This site asks a binder to cover greasy and charged side chains at once. The target is a bacterial DUF86 domain-containing protein, and its largely helical surface sets aromatic and aliphatic residues among arginines and carboxylates, which are costly to strip of water unless they find a partner. The binder is a nanobody, numbered sequentially along its chain, as is the target. Every structure and binding effect here is computed, not measured.

Target sequence: MQRKTAKYLEDIREAAAAIREFVSGRSLADYRCDAMMRSAVERKFEIIGEAVRRIAAHDPETAARIGDQGRIISFRNVLIHGYDLIDDDEVWRVIHDHLPQLESDIGELLSGK

Starting nanobody: DVQLVESGGGLVQPGGSLRLSCAASGRITSDTSFGWFRQAPGKAREFVVAISFSGKTVDAVSLEGRFTISRDNAKNTVYLQINSLRPEDTAVYYCASSEVFLVAELFSADNVDYWGQGTLVTVSS

Predicted structure:
């Protein structure tokens, strides 16, 4: 694994952990009502998507082991370019249904497995 | 894999209405969004409308709300209701599916995972 790739993987892990902390103990109703929390979560997903995009560009063999890489990059594109198209419930679903698999994939890559 | 089969195309009069159906089979999950695209002769395939598993929809603003998507998750069937048909709506209409995080990602055809064969809609003039 290239040294830059390991850095990007660590950035993803840190951003995912931040999302977990931001939403800890919160409900979907809380998320809908808290613009600061939503902005923080969205920014961390933008960081995740950019880091995945960089890995895909220069270390495609590692990127292939991130099961959701294409969806993560495409999701980031809407967060940045389509601010009026972001549905809060869909983002909440990503946190709970898809973030855990991303964290698992990143953890495996960082452990060398 | 997902298979998509469109039906309901045909010849219609200007101002009329048409309902297209798309029968979906294969691996349909709660992550699967569906959309409709169309391609007029000599033009690029363009986005029309999309719907998520939960029923969230997005549509092309230029189509002025004349196109409504719906889905029946029990039957794995997607519908396109086209109202106030105009001659410029003449095109092959394609059903599309993709596992995207936001339904709005389907604005780009590059994000489509599976396409149907298409059904021709002709609006007489």
């Amino acid at each position: 694994m290239q040294r830059k790739t390991a850095k990007y993987l660590e950035d993803i892990r840190e951003a995912a952990a931040a999302i977990r902390e931001f939403v800890s103990g919160r409900s979907l109703a809380d998320y809908r009502c808290d613009a600061m929390m939503r902005s923080a979560v969205e920014r961390k997903f933008e960081i995740i998507g950019e880091a995945v995009r960089r890995i895909a560009a220069h270390d495609p063999e590692t990127a292939a082991r991130i099961g959701d890489q294409g969806r993560i990059i495409s999701f980031r594109n809407v967060l940045i370019h389509g601010y009026d198209l972001i549905d809060d419930d869909e983002v909440w679903r990503v946190i709970h249904d898809h973030l855990p698999q991303l964290e698992s994939d990143i953890g495996e890559l960082l452990s060398g497995k | 894999d997902v298979q998509l089969v469109e039906s309901g195309g045909g010849l219609v009069q200007p101002g009329g209405s048409l309902r297209l159906s798309c029968a979906a089979s294969g691996r349909i999950t709660s992550d699967t969004s569906f959309g409709w695209f169309r391609q007029a002769p000599g033009k690029a395939r363009e986005f029309v409308v999309a719907i998520s598993f939960s029923g969230k929809t997005v549509d092309a603003v230029s189509l002025e709300g004349r196109f409504t998507i719906s889905r029946d998750n029990a039957k794995n069937t997607v519908y396109l209701q086209i109202n106030s048909l105009r001659p410029e709506d003449t095109a092959v209409y394609y059903c599309a599916s993709s596992e995207v995080f936001l339904v709005a990602e389907l604005f780009s055809a590059d994000n489509v995972d599976y396409w149907g064969q298409g059904t021709l809609v002709t609006v007489s003039s």

A script chooses the edits and applies them to the reference, the best design so far, which is initially the starting nanobody. Edited residues always belong to the binder, and the residues they contact belong to the target.

Round 1 combines Asp31→Gln in CDR1 with Phe101→Leu and Glu105→Leu in CDR3. Asp31 forms salt bridges with Arg71 and Arg93 and a hydrogen bond with His98. Phe101 lies against Asp68, Arg71, Ile72, Phe75, Val94 and His98, while Glu105 hydrogen-bonds to Ser74 and the Phe75 backbone and touches Val78. Set against the reference, the variant is predicted to be a far weaker binder. The model cannot place it reliably. Shrinking the well-surrounded ring is a plausible cost, but polar partners are removed too, so no single edit can be blamed.

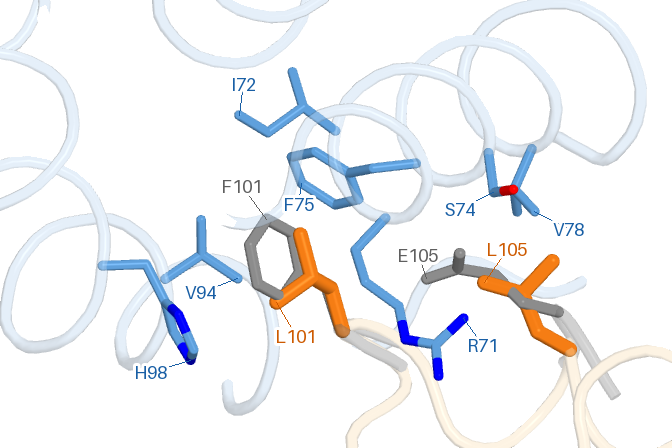
Phe101→Leu and Glu105→Leu beside target Arg71, Ser74, Phe75 and Val94, with old side chains gray, new ones orange and target residues blue. These views use one predicted model apiece and draw its polar contacts as dashes; some don't hold up in repeat predictions, and the text doesn't count them.

Round 2 tries Asp31→Tyr alone, replacing the carboxylate that pairs with Arg71 and Arg93. Against the reference, the variant wins on predicted affinity. Tyr31 rests on Arg93, and in CDR2, Ser52 now meets Glu90 while Phe53 meets Glu90 and Arg93. The Ser30 backbone bond to Arg93 and the Lys56 salt bridge to Asp87 disappear. A ring against arginine, together with closer CDR2 packing, appears to be worth more than these ion pairs. This design becomes the reference.

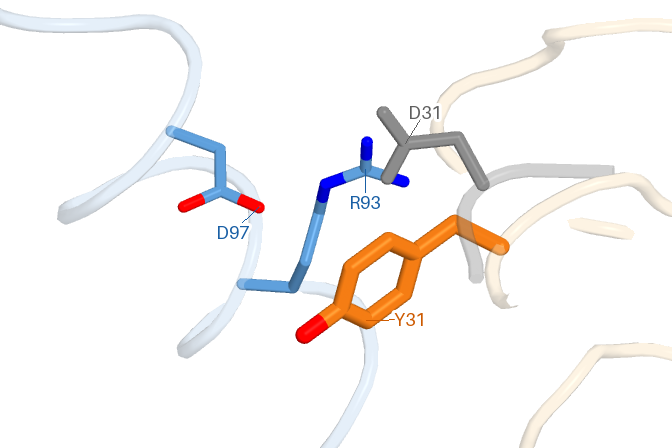
Asp31→Tyr near target Arg93 and Asp97, with the old binder laid onto the new pose.

Round 3 makes Glu99→Gln, Glu105→Met and Asn111→Phe, all in CDR3. Glu99 only grazes Arg71. Glu105 bonds to Ser74 and the Phe75 backbone and touches Val78, and Asn111 bonds to Ser74 and, through its backbone, to Arg71. With these edits included, the binder is expected to outbind the reference. Met105 settles against Arg71, Ser74 and Phe75. Phe111 covers Gly70, Arg71 and Ser74 and keeps the backbone bond, while Gln99 stays peripheral. Phe53 and Ser54 gain Asp89, though Ser98 loses a bond to Arg71 and Ala104 leaves Val78. Nonpolar cover may suit this helix, but this comparison cannot divide the credit. All three edits enter the reference.

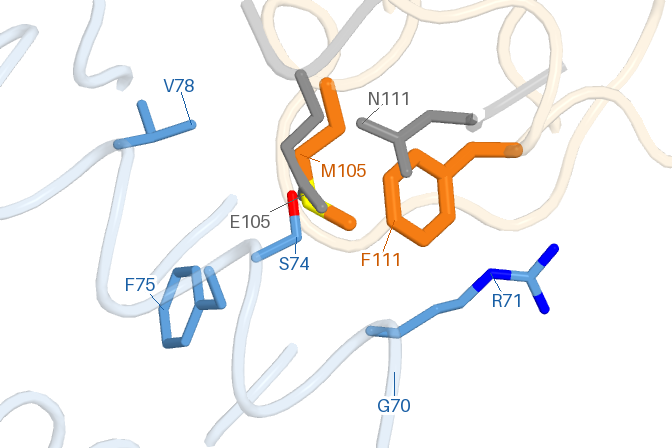
Glu105→Met and Asn111→Phe with target Gly70, Arg71, Ser74, Phe75 and Val78.

Round 4 tests Ser98→Lys at a CDR3 position that just brushes Arg71. The variant is a far weaker binder than the reference in the prediction, and no dependable complex emerges. A long cation beside Arg71 could bring repulsion or crowding, although there are no contacts to confirm either. The reference stands.

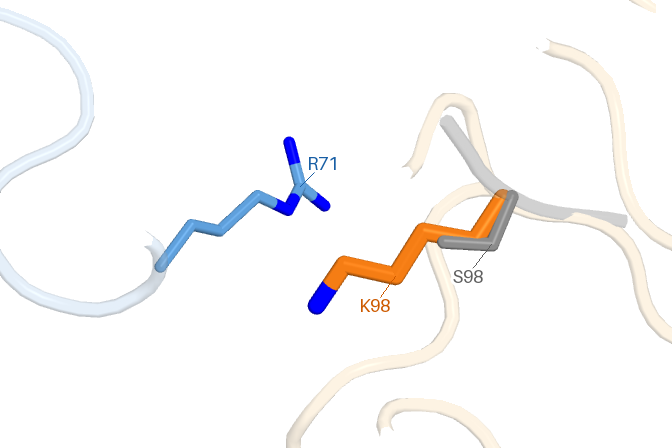
Ser98→Lys near target Arg71, with the variant laid onto the earlier design's pose.

Round 5 introduces Phe53→Lys in CDR2, where the ring lies across Asp89, Glu90 and Arg93. The computed verdict for binding is severe impairment. Despite the nearby carboxylates, Lys53 finds no lasting partner. Ser52 loses Glu90 and Ser54 loses Asp87 and Asp89, which a new Tyr31 bond to Asp97 does not offset. The ring probably supplies a broad face that holds CDR2 against the target, something a flexible charge cannot do. Phe53 stays.

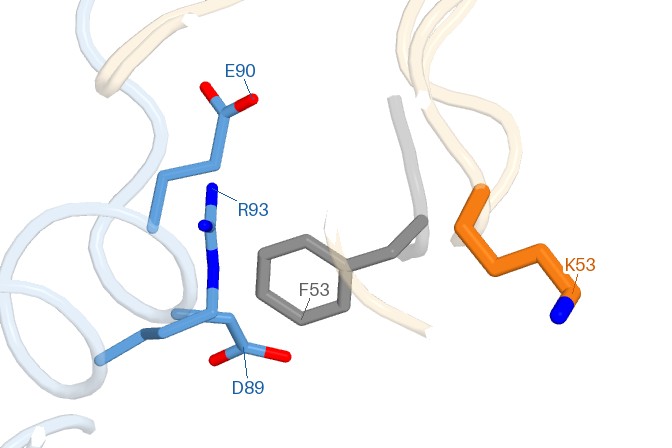
Phe53→Lys with target Asp89, Glu90 and Arg93.

Round 6 makes the reversion Phe111→Asn, removing the ring from Gly70, Arg71 and Ser74. Set against the reference, this variant is modelled as a weaker binder. Asn111 bonds to Ser74 but no longer holds Arg71, and CDR2 contacts with Asp89 and Glu90 fall away. This isolates a contribution from Phe111, plausibly through its engagement of Arg71, and the ring is retained.

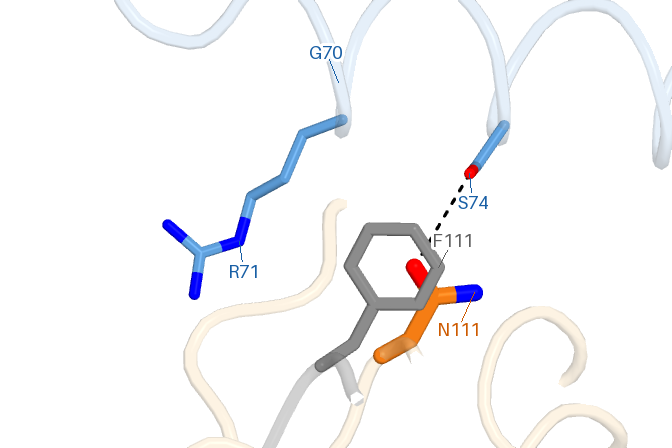
Phe111→Asn with target Gly70, Arg71 and Ser74.

Round 7 joins Ser52→Thr in CDR2 with Ser98→Thr and Phe107→Leu in CDR3. Ser52 sits against Glu90, while Ser98 and Phe107 merely skim Arg71 and Leu85, respectively. Against the reference, the variant loses heavily on predicted affinity. Thr52 still meets Glu90, Leu107 still skims Leu85, and Thr98 has no persistent contact. Such small differences do not explain the loss. The edits are dropped.

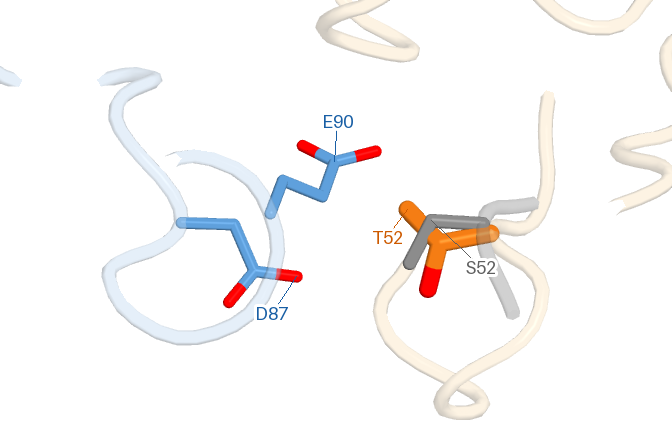
Ser52→Thr with target Asp87 and Glu90.

Round 8 brings together Ser52→Asp and, in CDR3, Leu102→Met and Asp113→Arg. Ser52 touches Glu90, Leu102 nestles against Phe75, Val78 and Glu90, and Asp113 forms a salt bridge with Arg71. With these included, the binder is expected to underperform the reference by a wide margin. Its placement is uncertain. Asp52 would put like charge beside Glu90, and Arg113 would do the same beside Arg71, so repulsion is a reasonable suspect, though no edit is isolated. The reference is unchanged.

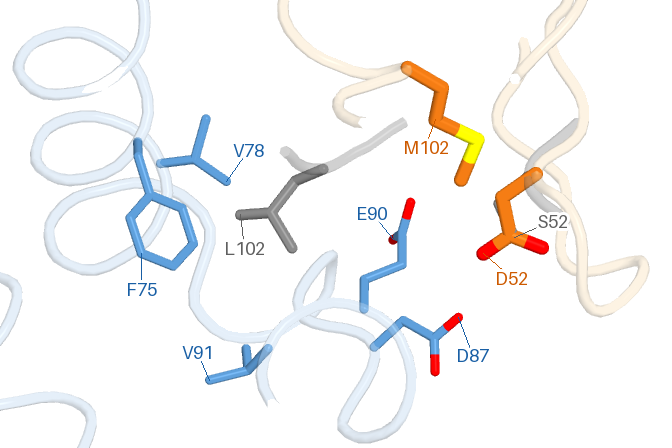
Leu102→Met and Ser52→Asp near target Phe75, Val78, Asp87 and Glu90, with the variant laid onto the earlier design's pose.

Round 9 tries Tyr31→Glu, exchanging the ring that rests on Arg93 for a carboxylate. The variant is predicted to bind far more weakly than the reference. Glu31 makes a salt bridge with Arg93 and a hydrogen bond with His98, but it also approaches the like charge of Asp97, and CDR2 loses contacts with Asp89 and Glu90. Both acids tried here pair with Arg93 and both trail tyrosine, which suggests that packing serves this position better than charge pairing. Tyr31 remains.

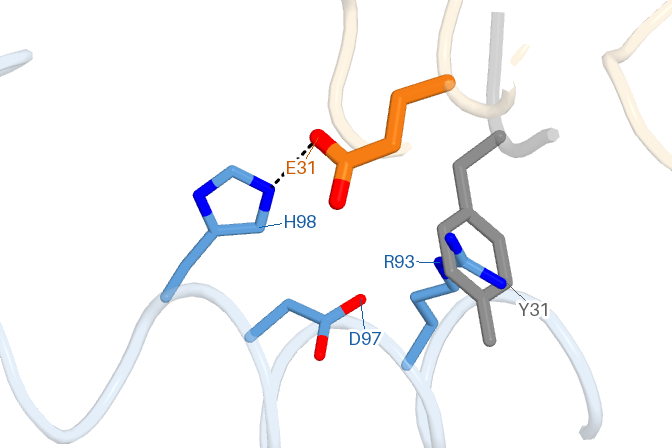
Tyr31→Glu with target Arg93, Asp97 and His98.

Round 10 makes Tyr31→Gln, Val103→Arg and Phe111→Ser. Tyr31 leans on Arg93, Val103 in CDR3 touches Glu90 and bonds to it through the backbone, and Phe111 covers Gly70, Arg71 and Ser74. If these are introduced, the modelled verdict is a large impairment. No trustworthy arrangement is found. Removing two packing rings may be enough to account for this, so the effect of arginine near Glu90 remains unknown. None is kept.

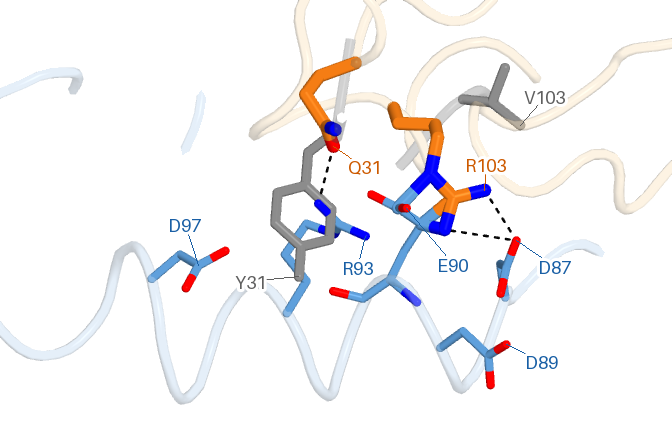
Val103→Arg and Tyr31→Gln with target Asp87, Asp89, Glu90, Arg93 and Asp97.

Round 11 combines Tyr31→Phe, Phe53→Asn and Val100→Asn. Tyr31 contacts Arg93, Phe53 spans Asp89, Glu90 and Arg93, and Val100 in CDR3 lightly touches Arg71 and Arg93. Set against the reference, the variant is a much weaker predicted binder. Phe31 spreads over Arg93, Val94, Asp97 and His98, and Asn100 bonds to Arg71, but Asn53 makes no stable contact and Ser54 leaves Asp89. The resemblance to round 5 points toward the missing ring at 53, without proving it. The reference holds.

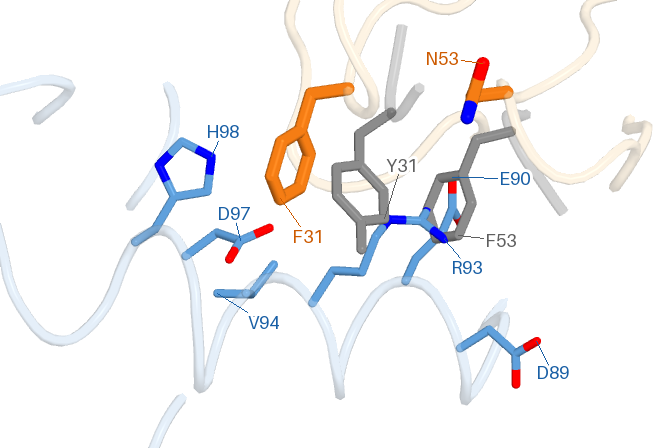
Tyr31→Phe and Phe53→Asn with target Asp89, Glu90, Arg93, Val94, Asp97 and His98.

Round 12 tests Phe111→Glu, again at the ring over Gly70, Arg71 and Ser74. Against the reference, the variant roughly ties on computed affinity. Glu111 keeps the backbone bond to Arg71, adds a salt bridge to it and hydrogen-bonds to Ser74. Ser98 also bonds to Arg71, and Phe101 reaches Asp68. It seems that either a ring or a carboxylate can engage Arg71 here, whereas the short, neutral asparagine does so less well. With no clear gain, Phe111 stays.

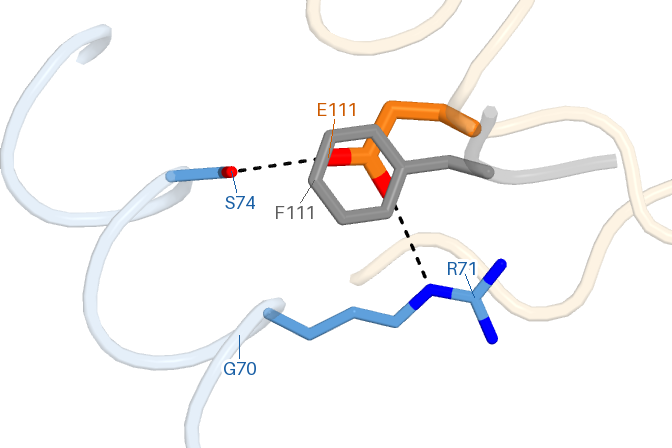
Phe111→Glu with target Gly70, Arg71 and Ser74.

Round 13 applies Phe53→Lys, Val100→Tyr and Asp113→Trp. Phe53 lies on Asp89, Glu90 and Arg93, Val100 grazes Arg71 and Arg93, and Asp113 pairs with Arg71. As long as these are included, the binder is predicted to fall far short of the reference. The model settles on no clear binding mode. Lys53 is already costly alone, and the loss of the salt bridge may add to that, so little can be inferred about the new aromatics. The set is discarded.

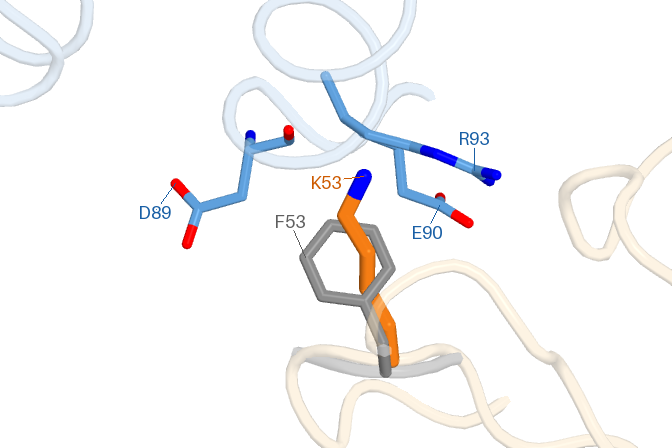
Phe53→Lys near target Asp89, Glu90 and Arg93, with the variant laid onto the earlier design's pose.

Round 14 changes CDR3 with Phe107→Trp, Phe111→Leu and Asp113→Tyr. Phe107 is at the fringe of Leu85, while Phe111 packs against Arg71 and Asp113 pairs with its charge. The variant is expected to be a much weaker binder than the reference, and it cannot be positioned with confidence. Giving up both the ring and the carboxylate around Arg71 is one possible cause, and the bulk of Trp107 is another. The reference carries on.

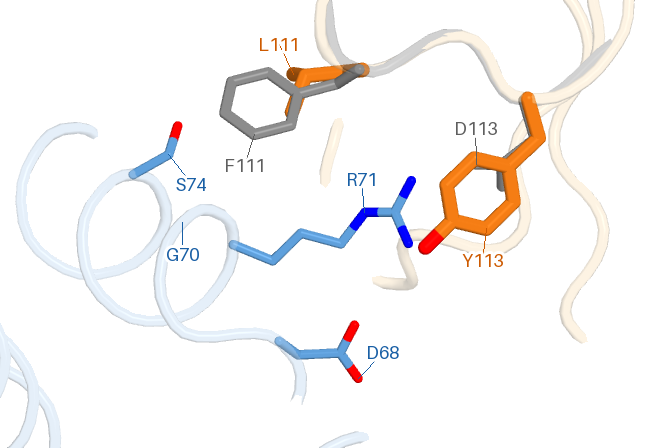
Asp113→Tyr and Phe111→Leu near target Asp68, Gly70, Arg71 and Ser74, with the variant laid onto the earlier design's pose.

Round 15 puts Phe53→Arg alongside the reversions Gln99→Glu and Phe111→Asn. Phe53 covers Asp89, Glu90 and Arg93, Gln99 brushes Arg71 and Arg93, and Phe111 covers Gly70, Arg71 and Ser74. The predicted verdict for binding is impairment. Arg53 finds no regular partner, Asn111 keeps only a bond to Ser74, and CDR2 loses contacts with Asp87, Asp89 and Glu90. Meanwhile the Glu99 backbone bonds to Arg71, Tyr31 gains Asp97 and Phe101 gains Asp68. The loss fits the removal of both rings, but the contacts do not clearly explain why it is milder than with Lys53 alone. These edits are set aside.

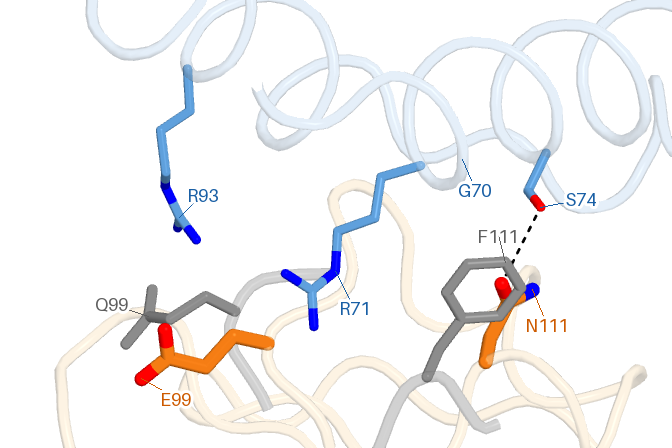
Phe111→Asn and Gln99→Glu with target Gly70, Arg71, Ser74 and Arg93.

Round 16 makes Tyr31→Lys, Phe53→Leu and Ser98→Val. Both rings lie against Arg93, with Phe53 extending to Asp89 and Glu90, and Ser98 is at the edge of Arg71. Set against the reference, the variant is computed to be a far weaker binder. It yields no reliable complex. Stripping the rings from Arg93 and placing a cation beside it could be responsible, though the edits cannot be separated. None is adopted.

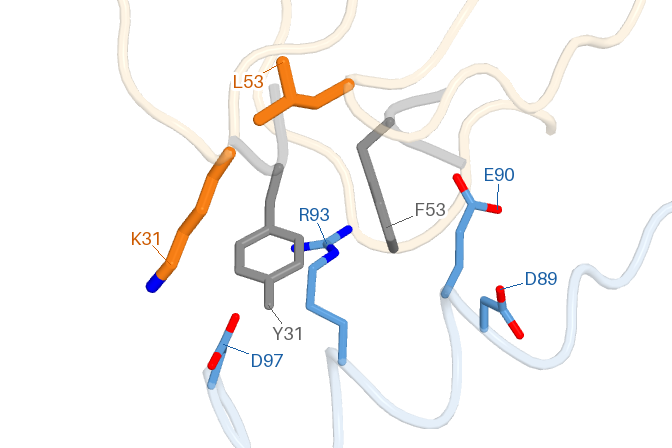
Phe53→Leu and Tyr31→Lys with target Asp89, Glu90, Arg93 and Asp97.

The best design overall is the one from round 3, carrying Asp31→Tyr, Glu99→Gln, Glu105→Met and Asn111→Phe. It is predicted to bind far better than the starting nanobody, and its interface is modelled with confidence.

Final nanobody: DVQLVESGGGLVQPGGSLRLSCAASGRITSYTSFGWFRQAPGKAREFVVAISFSGKTVDAVSLEGRFTISRDNAKNTVYLQINSLRPEDTAVYYCASSQVFLVAMLFSADFVDYWGQGTLVTVSS

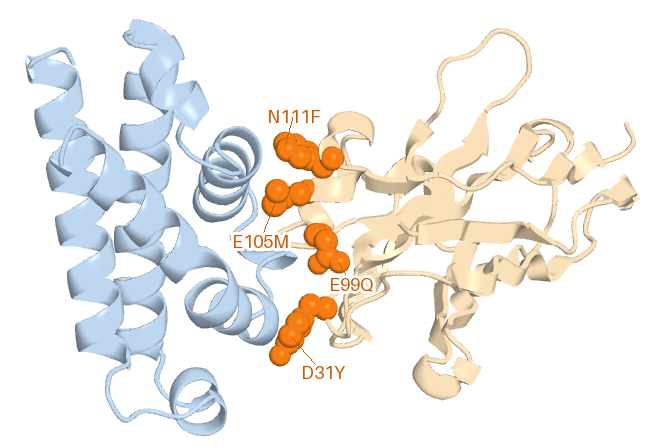
The whole final complex, with the target pale blue, the binder pale orange and the side chains that differ from the start as orange spheres.

The predictions favor a binder that lays aromatic rings over this target's charged side chains. The clearest cases are Tyr31 on target Arg93 and Phe53 across Asp89, Glu90 and Arg93, with Ser52, Ser54 and Lys56 lining the neighbouring acidic stretch. Position 111 does best with a side chain that engages target Arg71, either phenylalanine or glutamate. Binder Phe101, Leu102, Ala104 and Met105 cover the nonpolar patch of target Ile72, Phe75, Val78, Leu85 and Val94, while Val103 bonds to Glu90 through its backbone and Asp113 pairs with Arg71. These roles rest on modelled contacts and combined edits rather than individual tests.

The predictions argue against acids at 31, lysine at 53 or 98, and asparagine at 111. More tentatively, they favor keeping 98 as serine and 113 acidic. A nearby opposite charge is not reason enough to give up a ring, since that trade breaks even only at 111 and is predicted to cost heavily at 31 and 53.